Designing a minibinder against a DinB family protein

The surface this binder covers on a DinB family protein from Bacillaceae is formed by several helices and their adjoining loops. It mixes hydrophobic side chains with polar and charged ones.

Target sequence: MNGTDTVVLNIKEIRRRSIKVWQAIPDDKLDWKPDKEAMTCVEMVRHVLESEYYYHLAIKNLGSLKEFDSPFEKIPLQSIKDELEFAASYHQQFLDMITTFSEEDLTNIQ

Starting binder, 63 residues: MKIFSRSIRILYILSQYFILKFFFGLSDEQVLKYLMDDSSEEDKKIIRKLFKKQKKYYKKFFN

All structures and binding effects here are predicted by computer, not measured in a laboratory. Each design is made from the running best and compared with it. Substituted residues are the binder's, and the residues they contact are the target's.

Q: What follows from histidine in place of Phe4, histidine in place of Ser15 and tryptophan in place of Phe22, all in the binder's first helix? Phe4 lies against Tyr55 and Ile59, Ser15 hydrogen-bonds to Trp22, and Phe22 rests on Trp32 and Pro34.

A: The design ranks far lower, so the starting binder stays. His4 trades hydrophobic packing for hydrogen bonds, and the new tryptophan only grazes Trp32. His15 keeps its bond and reaches Val45 and Val48. Lost packing may be responsible, or a polar ring may be crowding a hydrophobic site.

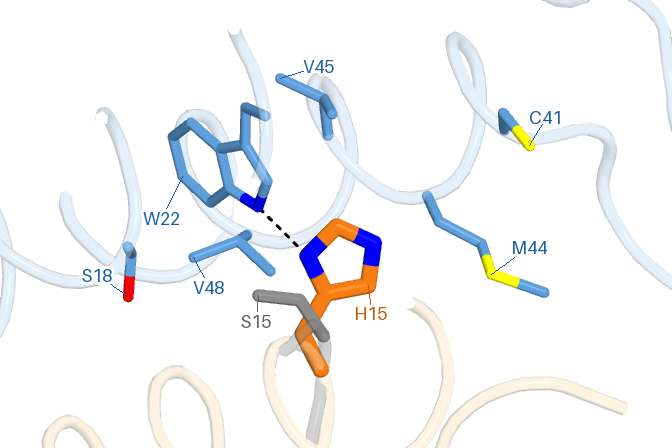
Histidine in place of Ser15 near target Trp22, Met44 and Val48, with the old side chain gray, the new orange and target residues blue. These views use one predicted model apiece and draw its polar contacts as dashes; the text goes by what most predictions agree on, which may be fewer bonds.

Q: How about arginine in place of Leu11, isoleucine in place of Phe18 and leucine in place of Phe23? Along the first helix, Leu11 touches Val48, Phe18 touches Met44, and Phe23 covers Ile25, Pro26, Lys29 and Trp32.

A: This design is expected to be a stronger binder and becomes the running best. Arg11 still meets Val48 and hydrogen-bonds to His47, plausibly because its long chain can pack while its tip seeks a polar partner. Ile18 and Leu23 keep the old contacts except Pro26. No single substitution can be credited.

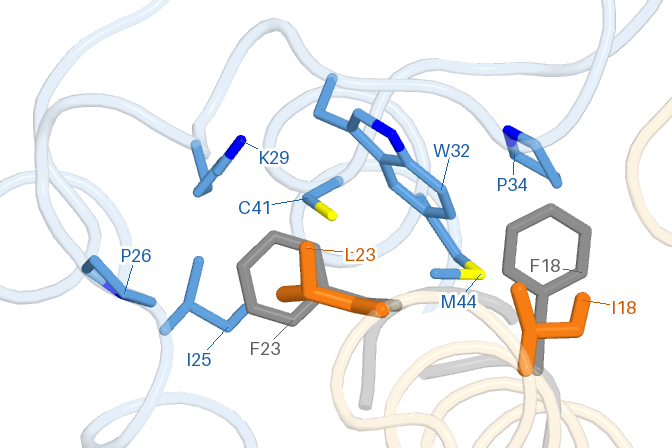
Leucine in place of Phe23 and isoleucine in place of Phe18, near target Ile25, Trp32 and Met44.

Q: What about methionine in place of Ile18, isoleucine in place of Leu20 and arginine in place of Lys55? Ile18 touches Met44 and Leu20 touches Val21, while Lys55, in the fourth helix, has no lasting contact.

A: The ranking is about level, and the running best stands. Met18 and Ile20 keep the same partners, and Arg55 finds none. Both hydrophobic positions seem to tolerate a change of shape.

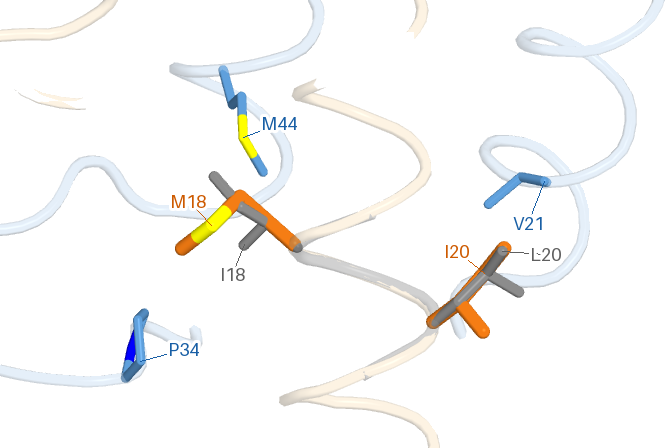
Methionine in place of Ile18 and isoleucine in place of Leu20, near target Met44 and Val21.

Q: Ile8 sits against Ser51, Glu52, Tyr55 and Phe94, Leu23 against Ile25, Lys29 and Trp32, and Glu42, in the third helix, grazes Asn10. What comes of proline in place of Ile8, isoleucine in place of Leu23 and aspartate in place of Glu42?

A: By the model, the design is less likely to bind, and it is dropped. Pro8 loses Ser51 and Phe94, Ile23 trades Ile25 for Cys41, and Asp42 brushes Gln110. The binder's Met1 also loses hydrophobic contacts. Proline lacks the backbone NH that a helix uses, so it may unsettle this end.

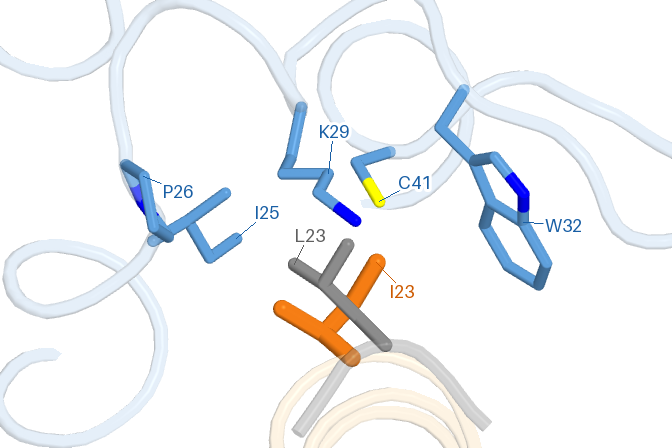
Isoleucine in place of Leu23, near target Ile25, Lys29, Trp32 and Cys41.

Q: What happens with methionine in place of Phe24, proline in place of Tyr34 and threonine in place of Lys55? Phe24 touches Ala24. Tyr34, in the second helix, lies on Val21 and makes a backbone hydrogen bond with Arg17. Lys55 has no regular partner.

A: The design ranks far lower and is discarded. No reliable bound arrangement emerges, so its contacts cannot be read. Proline may distort the helix that meets Arg17.

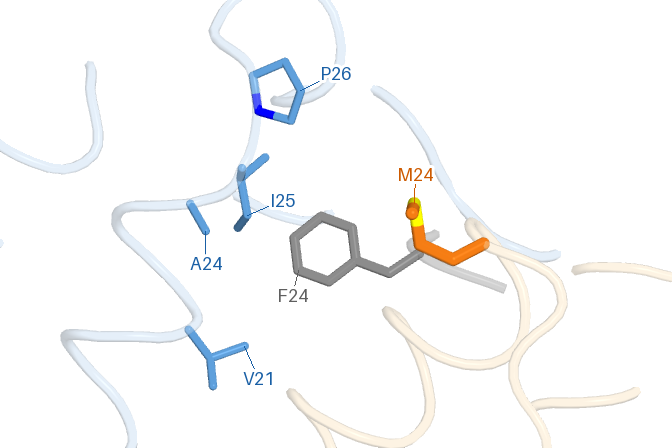
Methionine in place of Phe24, overlaid on the earlier pose near target Val21, Ala24 and Ile25.

Q: How does the binder fare with methionine in place of Ile19, valine in place of Phe22 and valine in place of Phe24? Ile19 nestles among Val21, Ile25 and Met44, Phe22 covers Trp32 and Pro34, and Phe24 meets Ala24.

A: A much weaker binder is expected, and nothing is kept. The model cannot place it with confidence. Shrinking both rings and making position 19 more flexible may leave this hydrophobic patch poorly filled.

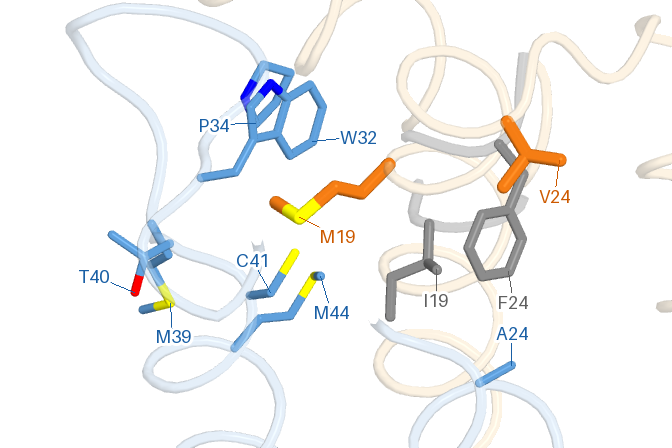
Methionine in place of Ile19 and valine in place of Phe24, overlaid on the earlier pose near target Ala24, Trp32 and Met44.

Q: What of histidine in place of Arg11, glycine in place of Tyr12 and asparagine in place of Asp38? Arg11 meets His47 and Val48, and Asp38, in a loop, brushes Arg17. Tyr12 lies among Ile14, Arg15, Ser18, Trp22, Val48 and Glu52, its side chain hydrogen-bonding to Arg15 and Glu52.

A: Binding becomes far less likely, by the model, and the running best stays. The complex is too uncertain to interpret. Glycine is the main suspect, since it removes a well-surrounded ring and favors helices poorly.

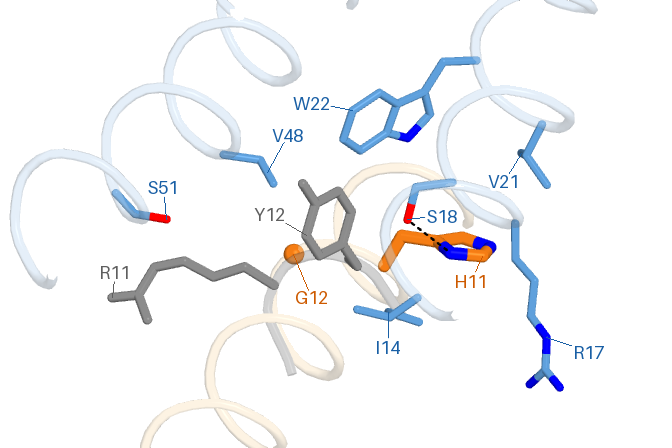
Glycine in place of Tyr12 and histidine in place of Arg11, near target Ile14, Trp22 and Val48.

Q: And methionine in place of Tyr12, valine in place of Ile18 and leucine in place of Phe62? Tyr12 bonds to Arg15 and Glu52, Ile18 touches Met44, and Phe62, in the fourth helix, covers Met39, Met44, His47 and Val48.

A: These substitutions are expected to reduce affinity and are not kept. Met12 retains some packing but no hydrogen bonds, Val18 still meets Met44, and Leu62 makes no lasting contact. Losing either aromatic ring could explain the drop.

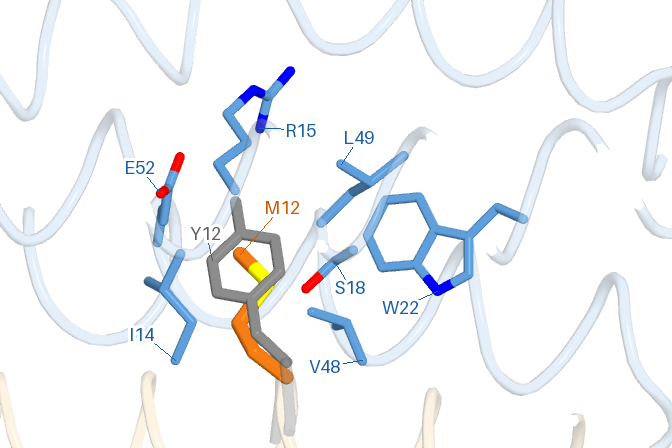
Methionine in place of Tyr12, near target Arg15, Trp22, Val48 and Glu52.

Q: Where does a design land with histidine in place of Ile19, tyrosine in place of Leu23 and glutamine in place of Glu42? Ile19 contacts Val21, Ile25 and Met44, Leu23 contacts Ile25, Lys29 and Trp32, and Glu42 skims Asn10.

A: It ranks far lower and is set aside, with no dependable placement on the target. Histidine's polar ring probably suits the hydrophobic surroundings of position 19 poorly.

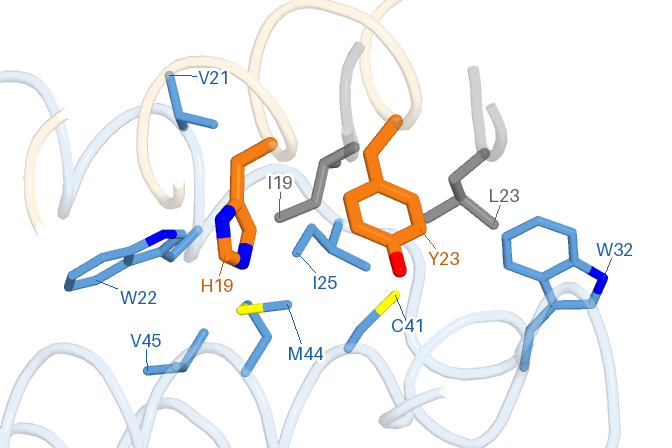
Histidine in place of Ile19 and tyrosine in place of Leu23, near target Val21, Ile25, Trp32 and Met44.

Q: What results from leucine in place of Ile19, isoleucine in place of Leu20 and alanine in place of Leu23? Ile19 and Leu20 share Val21, while Ile19 and Leu23 share Ile25.

A: The model finds this design far less likely to bind, and the running best holds. Its bound position is unresolved. Ile20 was tolerated earlier, so suspicion falls on the altered branching at 19 or the lost bulk at 23.

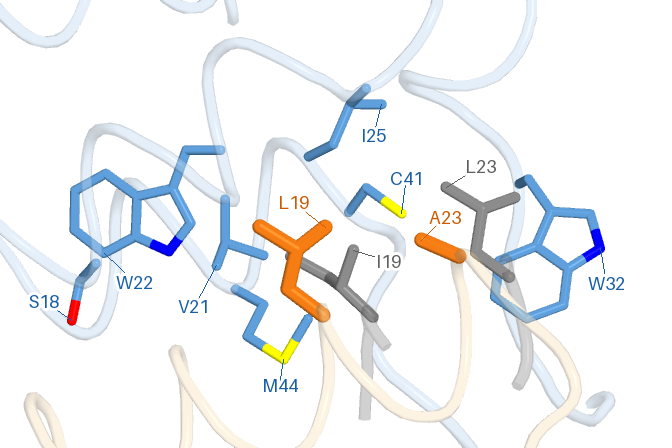
Leucine in place of Ile19 and alanine in place of Leu23, overlaid on the earlier pose near target Val21, Ile25 and Trp32.

Q: What is the effect of alanine in place of Ile8, tryptophan in place of Tyr12 and threonine in place of Ser15? Ile8 reaches Tyr55 and Phe94, Tyr12 bonds to Arg15 and Glu52, and Ser15 bonds to Trp22.

A: Affinity is expected to fall sharply, so the design is dropped. Ala8 only skims Tyr55. Trp12 keeps most of the packing and Thr15 touches Trp22, but neither keeps the hydrogen bonds. Extra bulk apparently cannot make up for those bonds and the packing lost at 8.

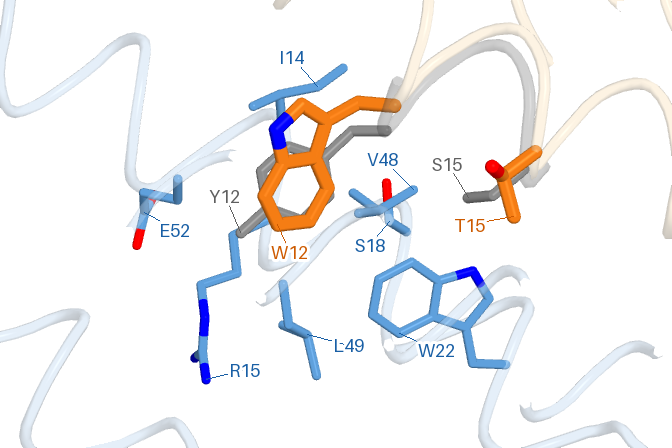
Tryptophan in place of Tyr12 and threonine in place of Ser15, near target Arg15, Trp22 and Glu52.

Q: How do isoleucine in place of Phe4, asparagine in place of Ser7 and tyrosine in place of Phe22 fare? In the first helix, Phe4 touches Tyr55, Ile59 and Phe94, Ser7 touches Tyr55, and Phe22 covers Trp32 and Pro34.

A: Together they are expected to enhance affinity, and this becomes the running best. Ile4 trades Phe94 for Gln110, Asn7 adds a hydrogen bond to Tyr55, and Tyr22 keeps both partners. The amide's new bond is a plausible contributor, though it is not tested alone.

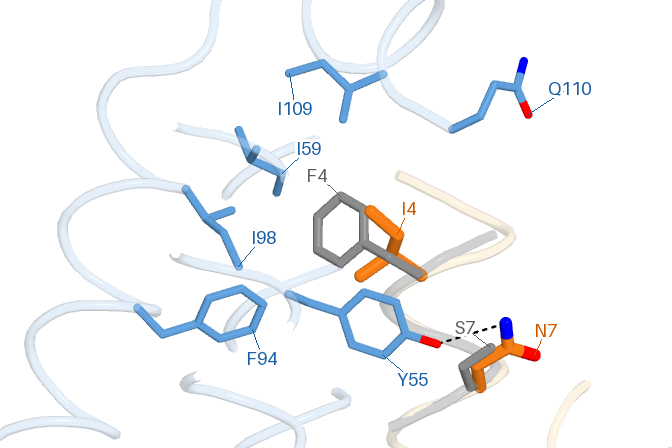
Isoleucine in place of Phe4 and asparagine in place of Ser7, near target Tyr55, Ile59 and Gln110.

Q: What about leucine in place of Ile3, glutamate in place of Asp37 and tyrosine in place of Phe62? Ile3 touches Gln110, Asp37 makes a backbone hydrogen bond with Arg17 from a loop, and Phe62 covers Met39, Met44, His47 and Val48.

A: The predicted affinity is much the same, and the running best remains. Leu3 only brushes Gln110, while Glu37 and Tyr62 preserve their contacts, as similar side chains often do. The binder's Asn7 loses its bond to Tyr55 and Tyr12 its bond to Arg15, so neither bond seems essential.

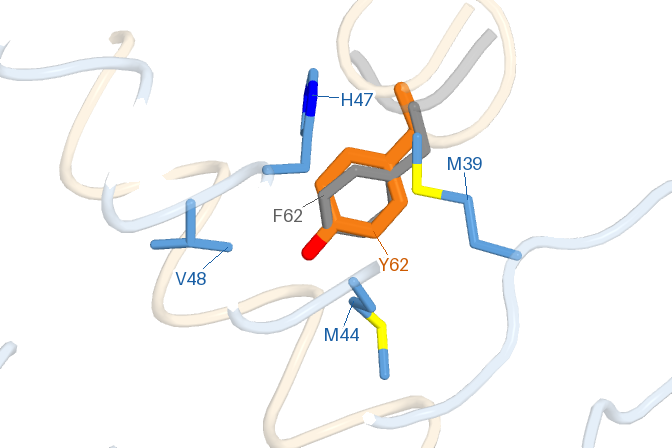
Tyrosine in place of Phe62, near target Met39, Met44, His47 and Val48.

Q: What comes of valine in place of Met1, phenylalanine in place of Leu23 and arginine in place of Asp43? Met1 tucks against Val7, Ile98, Phe101 and Leu106 and pairs backbones with Leu106 and Ile109. Leu23 meets Ile25, Lys29 and Trp32, and Asp43, in the third helix, grazes Ile14.

A: The design ranks lower and is not kept. Val1 holds the backbone bonds but misses Val7 and Ile98, and Phe23 regains Pro26. Arg43 lies on Ile14, close to the target's positively charged Arg17. Shorter reach and charge repulsion may both cost something.

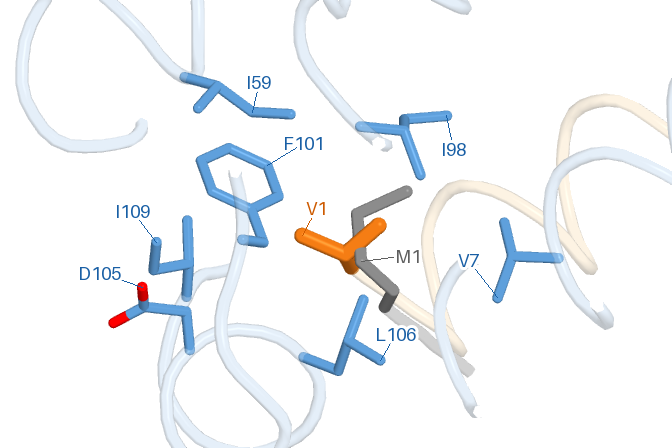
Valine in place of Met1, near target Val7, Ile98, Phe101 and Leu106.

Q: What follows from phenylalanine in place of Tyr12, phenylalanine in place of Tyr22 and leucine in place of Tyr34? Tyr12 bonds to Arg15 and Glu52, Tyr22 covers Trp32 and Pro34, and Tyr34 meets Val21 and Arg17.

A: A far weaker binder is expected, and the running best stays. Phe12 keeps most of the packing but, lacking a hydroxyl, loses the hydrogen bonds. Phe22 keeps its partners, and Leu34 holds the backbone bond but loses Val21. Every replacement of Tyr12 forfeits the Glu52 bond or any clear pose, suggesting that the hydroxyl matters, although other substitutions always come with it.

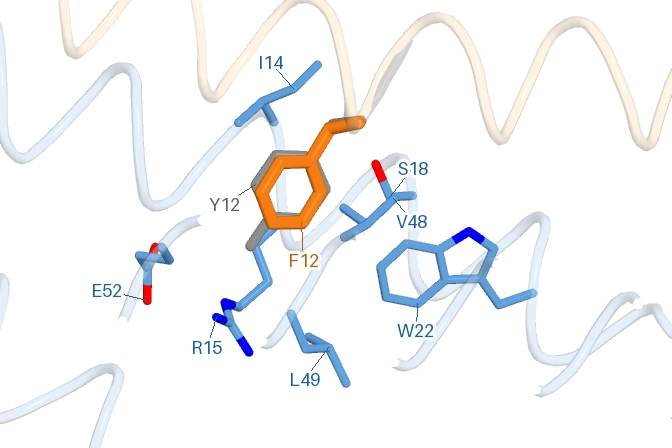
Phenylalanine in place of Tyr12, near target Arg15, Trp22 and Glu52.

Q: What happens with leucine in place of Met1, valine in place of Ile8 and glutamate in place of Asp37? Met1 contacts Val7, Ile98, Phe101, Leu106 and Ile109, Ile8 contacts Glu52, Tyr55 and Phe94, and Asp37 meets Arg17.

A: By the model, binding is less likely, and the design is dropped. Leu1 loses Val7 and the backbone pairing, while Val8 and Glu37 keep their partners. Like valine, leucine may lack methionine's reach at position 1.

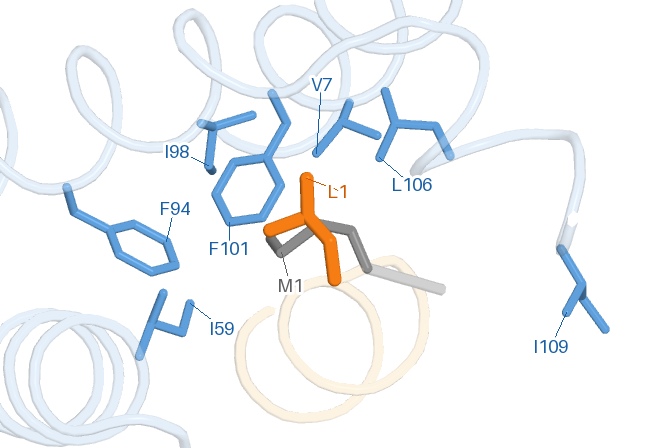
Leucine in place of Met1, near target Val7, Ile98, Phe101 and Leu106.

The best design overall carries Ile4, Asn7, Arg11, Ile18, Tyr22 and Leu23. It ranks far higher than the starting binder, and its interface is predicted with confidence.

Final binder: MKIISRNIRIRYILSQYIILKYLFGLSDEQVLKYLMDDSSEEDKKIIRKLFKKQKKYYKKFFN

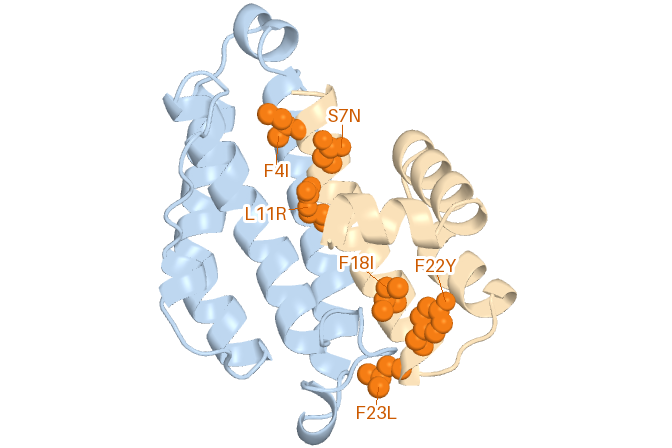
The whole final complex, target pale blue and binder pale orange, with side chains that differ from the start as orange spheres.

The predictions favor a binder whose first helix carries most of the interface, though substitutions made in groups leave each preference an inference. They favor tyrosine at 12, packing on the target's Trp22 while bonding to its Glu52, and a small serine at 15. Hydrophobic sites appear to want methionine at 1, isoleucine at 4, 8 and 19, and leucine at 23, with more freedom at 18 and 20. Phenylalanine or tyrosine suits 22 and 62, Phe24 and Tyr34 are best retained, and asparagine at 7 and arginine at 11 suit the surface around the target's Tyr55 and His47. The predictions argue against proline or glycine in the contacting helices, shrinking well-packed side chains, a polar ring at 19, and positive charge beside the target's Arg17.